The starting design was a 72-residue minibinder against a putative restriction endonuclease domain-containing protein from Cyanophyceae.

Target: MTTTTDPKSSVNNLLLNVTNAKLTVTSEYFDQLCIDNPDLRLELTKDRELIVMAPTGGESGRRNLDLATDVNIWNRQTNLGEAFDSSTGYDFTAFGGGKLSPDVSWIEKSRLEGVEIVGFIPIVPDFVIELRSATDNLKSLQEKMLEYQRLGVRLGLLINPKNQQVEIYRLGAATEILESPDSIDCGEVMPGFVLSMSRIW

Starting binder: RRYVISSSTLEKLFSRYSDIKMYFEGETLNIHMENEDGKKGTLILEPEEDPDSYTATYTNDSDLPPIEIDVN

This is the structural model for those sequences.
């Protein structure tokens, strides 16, 4: 049962006349929704679409924890940057992007110098992982990975347990797809880091 | 479950309502809204077989005009 109407107010005319202000207002609405709905996972696309996600299921939660743990063990051993988990929001609006939350991300230490990370992180991470859950549409995740690549993420992994594939997104390169890999060598961005897939498949 | 709400729909909701609360019941997304005068609206998004599709049901207090909700 759907009720619809097209408002014919002066507000509609104002929004049509101020396209750039409309984008800014939508970003402010997103921030308000995050404040008012702290238990939800919210994202905003570069096209100002609001994405609302249910909490992660247990299987995906375990896998996300394993992935974040392996990244952070390497990071603590090397002290080369900071790793962030799936609860972390990034504000890419200064780069023509949206506001997104990778499942795992990492930022090289020098790039965090002078950057406030109390709220949403206002810089592009060097590395991201997105894990496909049973309910995630693959095309939507691939679009998200292409957006990370466009924004300047140096290495992105889309991990797809359903199809037993890993898609690798590198700056300036076509997407590489690996079938059932035992591990992923992330060393070009994260020196000495090899991500084991044994706990994911 | 992942729900995408268009910029057009977001603008319509914020143009009318000042308090928007959302919560999941299973895979159903419930959105309860209220304006400064205490008038209320409810938007219910329910899953379909296609993960990119959902059914949207919008209702509001009888003295408010209806809103057209963009889905998908």
């Amino acid at each position: 049962m759907t009720t619809t109407t097209d408002p014919k107010s002066s507000v509609n005319n104002l929004l049509l006349n101020v396209t750039n202000a409309k984008l800014t207002v939508t970003s402010e609405y997103f921030d308000q929704l995050c404040i008012d709905n702290p238990d939800l996972r919210l994202e905003l696309t570069k096209d100002r679409e609001l994405i609302v996600m249910a909490p992660t299921g247990g299987e995906s939660g375990r896998r996300n924890l394993d992935l974040a743990t392996d990244v952070n063990i390497w990071n603590r051993q090397t002290n080369l940057g900071e790793a962030f988990d799936s609860s972390t929001g990034y504000d890419f609006t200064a780069f023509g992007g949206g506001k997104l939350s990778p499942d795992v991300s990492w930022i090289e230490k020098s790039r965090l110098e002078g950057v406030e990370i109390v709220g949403f992180i206002p810089i592009v991470p060097d590395f991201v992982i997105e894990l496909r859950s049973a309910t995630d549409n693959l095309k939507s995740l691939q679009e998200k990975m292409l957006e990370y690549q466009r924004l300047g993420v140096r290495l992105g992994l889309l991990i797809n347990p359903k199809n037993q594939q890993v898609e690798i997104y590198r700056l300036g390169a076509a997407t590489e797809i690996l079938e059932s890999p035992d591990s992923i060598d992330c060393g070009e961005v994260m020196p000495g880091f090899v991500l084991s897939m044994s706990r994911i498949w | 479950r992942r729900y995408v709400i268009s910029s057009s729909t977001l603008e319509k909701l914020f143009s009318r309502y000042s308090d928007i609360k959302m919560y999941f019941e299973g895979e159903t997304l419930n959105i309860h809204m209220e304006n400064e005068d205490g008038k209320k609206g409810t938007l219910i998004l329910e899953p379909e077989e296609d993960p990119d599709s959902y059914t949207a049901t919008y209702t509001n207090d009888s003295d408010l005009p209806p809103i057209e909700i963009d889905v998908n």

The binder's first strand paired with a target strand, through backbone hydrogen bonds from Tyr3 to target Val52 and Ile5 to target Leu50. Its first helix laid Leu10 against Leu50 and Phe14 against target Tyr29 and Leu33. From its second strand, Met22 and Phe24 covered a hydrophobic patch around target Leu40 and Val52.

All structures and binding changes here were computed, not measured. Each candidate was built on the baseline, the best design up to that point.

## Candidate 1: S7A

Honestly, the S7A mutant looked like an improvement in predicted binding. Alanine, in the first helix, packed against target Arg48 as serine had, and binder Glu11 gained a salt bridge to that arginine. The new bridge may have helped, as may alanine's preference for helices. S7A entered the baseline.

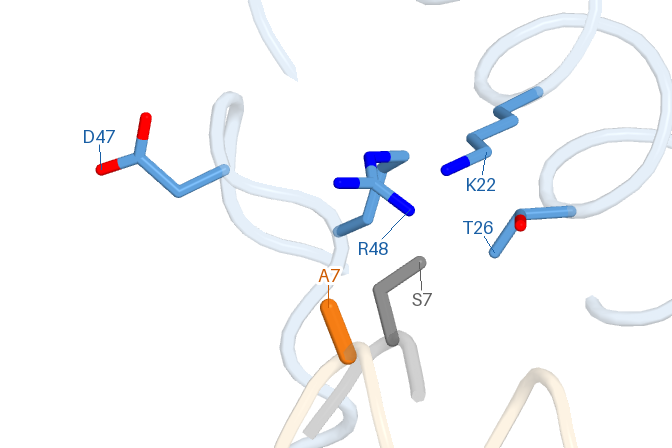
S7A near target Lys22, Asp47 and Arg48, with the old side chain gray, the new one orange and target residues blue. Dashes in these pictures mark polar contacts in a single prediction; the description keeps to bonds found in a majority of the models.

## Candidate 2: E11D and F14K

In the E11D/F14K variant, predicted recognition was far poorer than in the baseline. The shorter Asp11 lost the bridge to target Arg48 and only grazed Thr26. Lys14 touched target Val25 and Tyr29 but left Leu33, and the binder shifted. Either helix change could have been responsible.

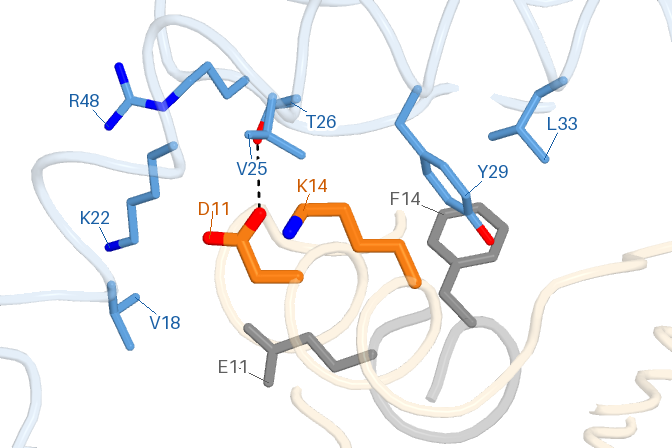
E11D and F14K with target Thr26, Tyr29, Leu33 and Arg48.

## Candidate 3: L10A

With L10A on the binder, predicted affinity fell sharply. Leu10 had reached from the helix to target Leu50, and with alanine no reliable bound arrangement emerged. A methyl group was probably too small to fill that hydrophobic space.

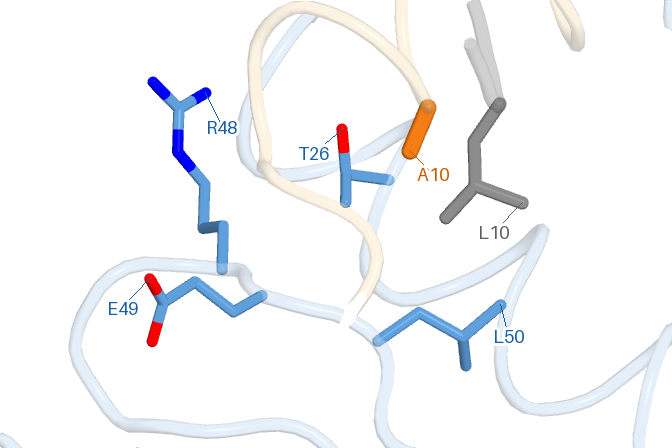
L10A with target Thr26, Arg48 and Leu50.

## Candidate 4: I5Y

For the modelled complex, I5Y was a strongly affinity-reducing change. Ile5 had both paired with and packed against target Leu50, whereas the tyrosine variant could not be placed with confidence. The ring may have been too bulky for this spot.

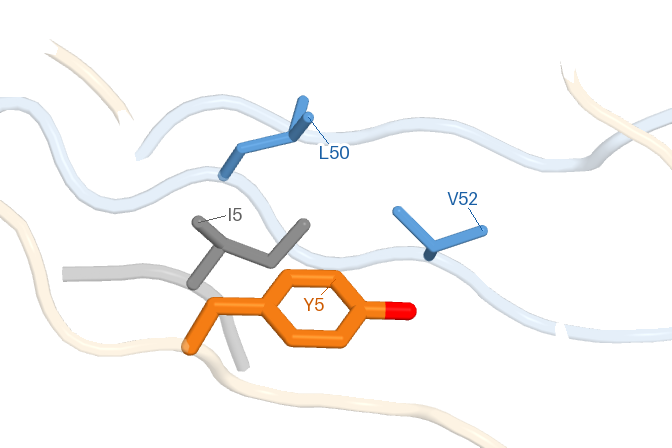
I5Y laid onto the earlier design's pose, beside target Leu50 and Val52.

## Candidate 5: V4I

The V4I mutant looked like a wash in the predictions. Both side chains are beta-branched and suit a strand, and both rested on target Glu49. The extra carbon found no new partner, and valine stayed.

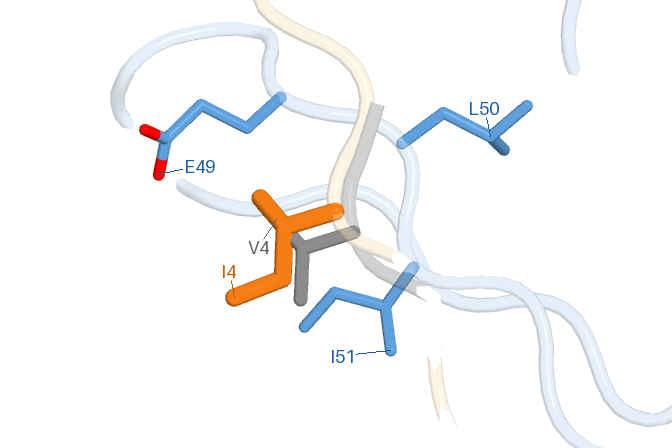
V4I with target Glu49, Leu50 and Ile51.

## Candidate 6: V4W

In the V4W variant, computed recognition was poorer than in the baseline. Tryptophan kept target Glu49 and also reached Ile51 and Ser140, so broader contact did not pay. Binder Arg2 gained a salt bridge to target Asp136 but came close to the like-charged Lys144, which may have been part of the cost.

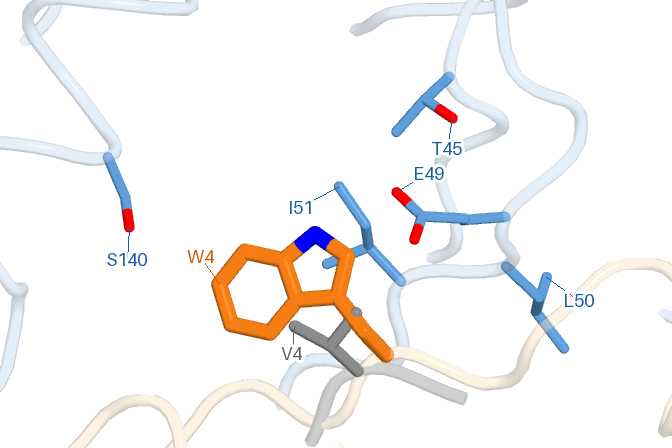
V4W with target Glu49, Ile51 and Ser140.

## Candidate 7: E11I

Once the binder carried E11I, its expected affinity dropped steeply. Glu11 had formed a salt bridge with target Arg48, and the isoleucine variant had no dependable placement. A branched hydrocarbon was presumably a poor match for these basic surroundings, and for a helix.

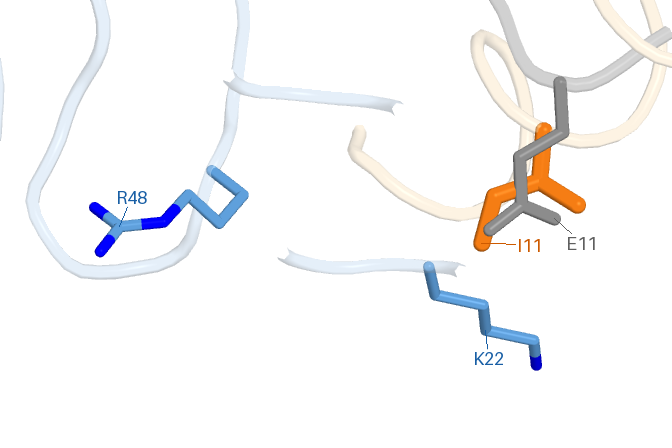
E11I with target Lys22 and Arg48.

## Candidate 8: M22F and D52N

Together, M22F and D52N greatly reduced predicted affinity. Phe22 gained target Leu33 and Leu50 but lost Leu42, while binder Asn52 kept its loop's hydrogen bond to target Asn137. The binder moved, taking Asp19 away from target Asp36. A rigid ring may have fitted less well than flexible methionine, though neither change was tested alone.

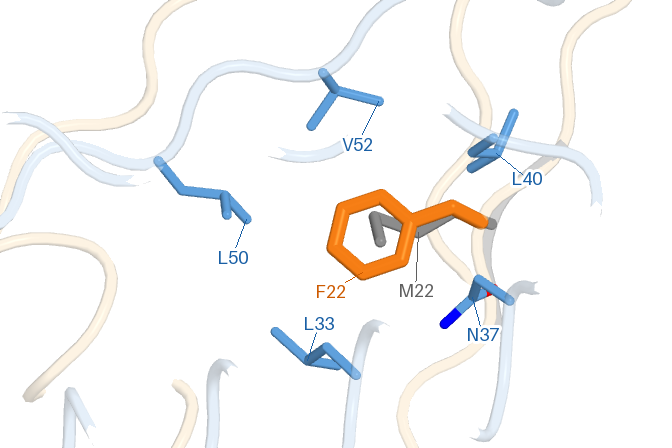
M22F with target Leu33, Asn37, Leu40, Leu50 and Val52, the old binder laid onto the new pose.

## Candidate 9: I5K

The I5K mutant looked like a big step backward in modelled binding. As with tyrosine, no convincing complex replaced the one in which Ile5 lay on target Leu50. Taken together, the two results suggested that this position needed a compact, nonpolar side chain.

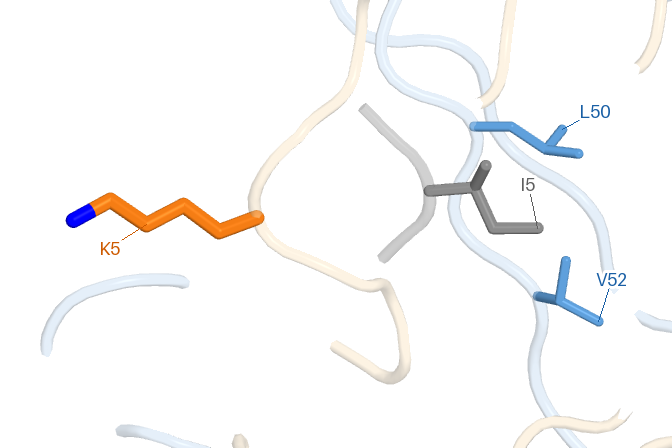
I5K laid onto the earlier design's pose, beside target Leu50 and Val52.

## Candidate 10: Y3R and D19N

In the Y3R/D19N variant, predicted recognition fell far below the baseline. Arg3 kept the backbone bond to target Val52, and Asn19 removed a like-charge pairing with target Asp36 without making a lasting contact. The binder shifted, but these contacts did not explain the loss.

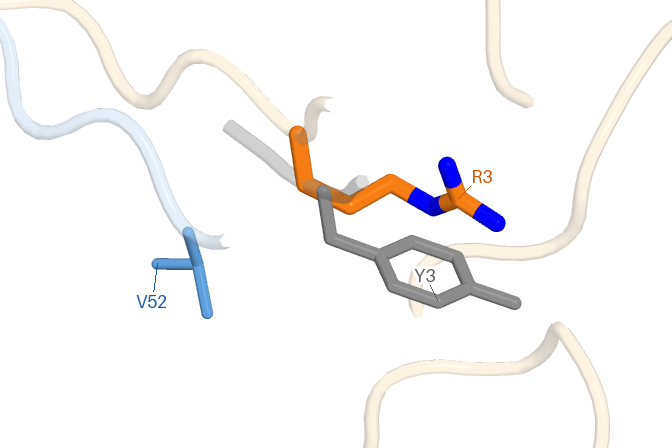
Y3R with target Val52.

## Candidate 11: Y17A

With Y17A, the binder's computed affinity fell a long way. Tyr17 sat in a loop with no persistent target contact, yet removing its ring left the complex poorly defined. It may have supported the binder's own fold between the first helix and second strand.

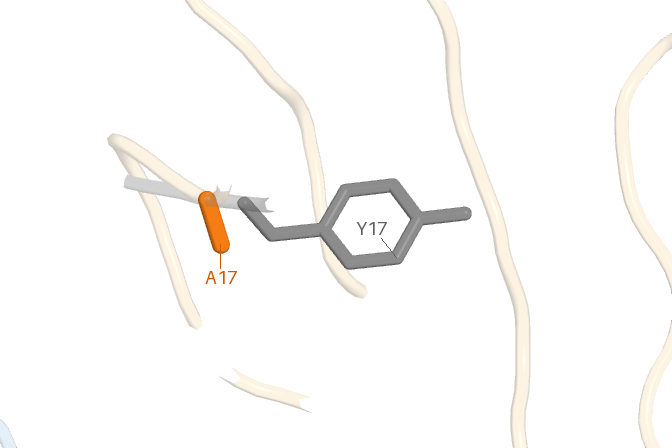
Y17A laid onto the earlier design's pose, with no target residue close enough to draw.

## Candidate 12: F24Y

For the modelled complex, F24Y was a strongly affinity-enhancing change. Tyrosine kept the ring's packing on target Leu40, Val52, Met53 and Ala54, and added a hydrogen bond to the Val52 backbone. The hydroxyl likely supplied a polar anchor without sacrificing hydrophobic fit. F24Y was carried forward.

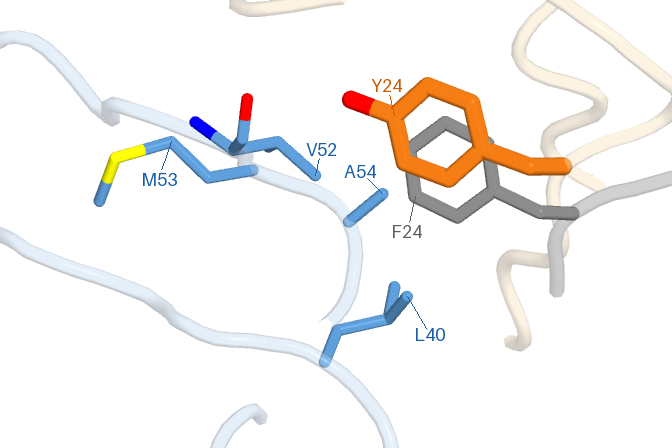
F24Y with target Leu40, Val52, Met53 and Ala54.

## Candidate 13: S53K and D63S

The S53K/D63S mutant looked like an improvement in predicted binding. Neither loop position held a target contact before or after, although binder Lys21 now packed on target Asp36. A less negative binder might have suited the acidic residues around the site, but the cause was unclear. Both changes joined the baseline.

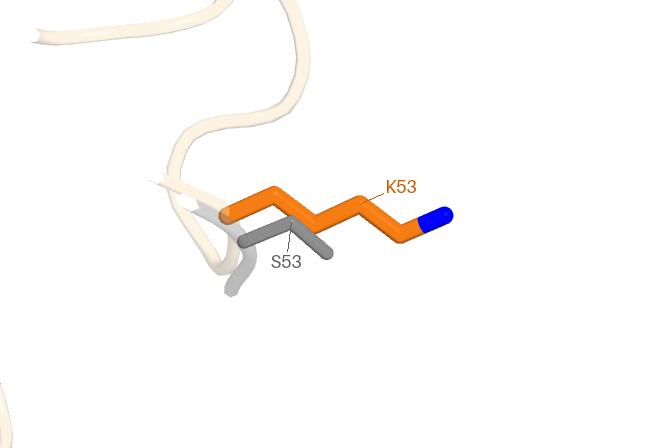
S53K, with no target residue close enough to draw.

## Candidate 14: D19K

In the D19K variant, expected recognition roughly equalled that of the baseline. Asp19, on the second strand, had sat near the like-charged target Asp36, and lysine only brushed it. The repulsion apparently mattered little, so aspartate stayed.

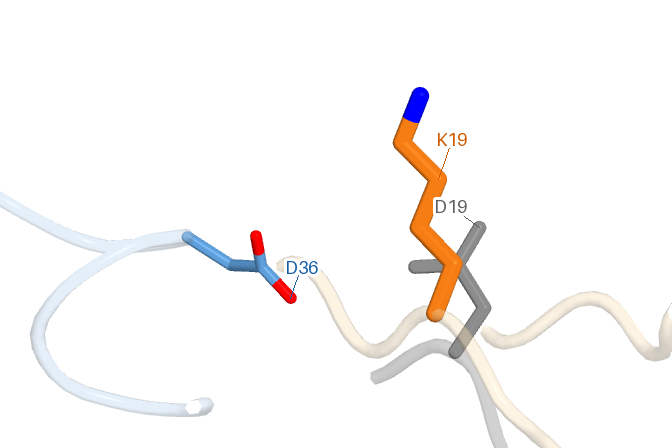
D19K with target Asp36.

## Candidate 15: Y3L and E11V

When the binder carried Y3L and E11V, predicted affinity plunged. Tyr3 had paired with target Val52, while Glu11 by now only skimmed target Lys22 and Arg48. The variant gave no trustworthy complex. Valine echoed the earlier isoleucine result, but Y3L could also have contributed.

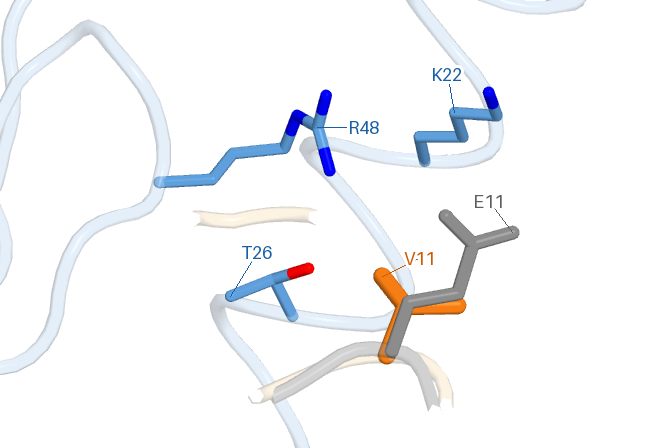
E11V laid onto the earlier design's pose, near target Lys22, Thr26 and Arg48.

## Candidate 16: R2M and E11D

As a pair, R2M and E11D were about neutral for computed affinity. Met2 kept arginine's packing on target Ile51 and Met53 but lost the hydrogen bond to Ser140. Asp11 formed a salt bridge with target Arg48, and binder Met22 lost touch with target Val52. Gains and losses may have cancelled, and the baseline stood.

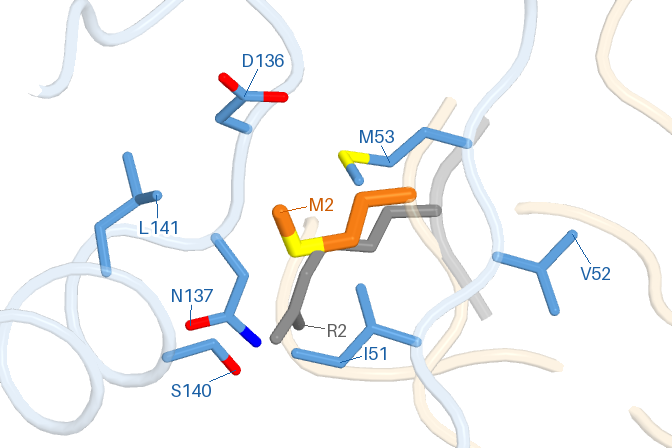
R2M with target Ile51, Met53 and Ser140.

## Candidate 17: F14K

Honestly, the F14K mutant looked like a step backward in predicted binding. Lysine kept target Tyr29 but lost Leu33. Binder Leu10 picked up Tyr29, while Lys21 left target Asp36. A ring probably covered this hydrophobic helix face better than a charged chain. F14K thus carried a cost alone, though a smaller one than the pair in candidate 2.

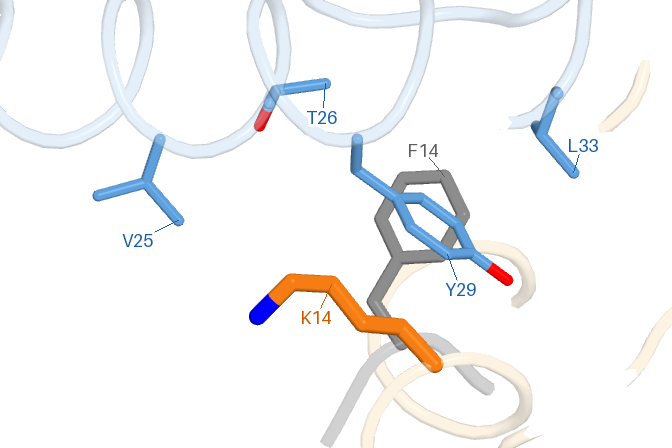
F14K with target Val25, Thr26, Tyr29 and Leu33.

## The best design

The best design was candidate 13, carrying S7A, F24Y, S53K and D63S. It had a confidently modelled interface and was predicted to bind far better than the start.

Final binder: RRYVISASTLEKLFSRYSDIKMYYEGETLNIHMENEDGKKGTLILEPEEDPDKYTATYTNDSSLPPIEIDVN

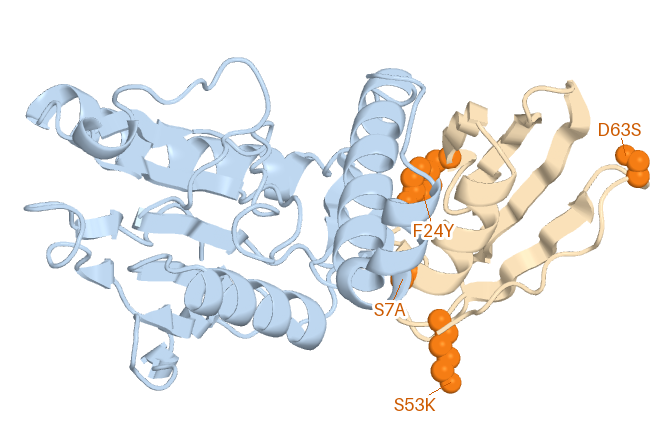
The final complex, with the target pale blue, the binder pale orange and side chains that differ from the start as orange spheres.

## What this target wanted

The predictions favored a binder strand paired with target Leu50 and Val52, backed by well-fitted hydrophobic side chains: Ile5 and Leu10 on Leu50, and Phe14 on Tyr29 and Leu33. The clearest gain came from Tyr24, whose ring covered the patch around target Val52 while its hydroxyl could bond to the backbone. Near target Arg48, they favored alanine at binder position 7 and an acid at 11.

Binder position 4 accepted valine or isoleucine, and 19 accepted either charge. Tyr17 was worth keeping despite lying off the interface. Tyr3 and Met22 also looked safest left alone, though they were only changed in pairs. The predictions argued against bulk at 4 or 5, lysine at 5 or 14, shrinking Leu10, and a branched hydrophobic residue at 11.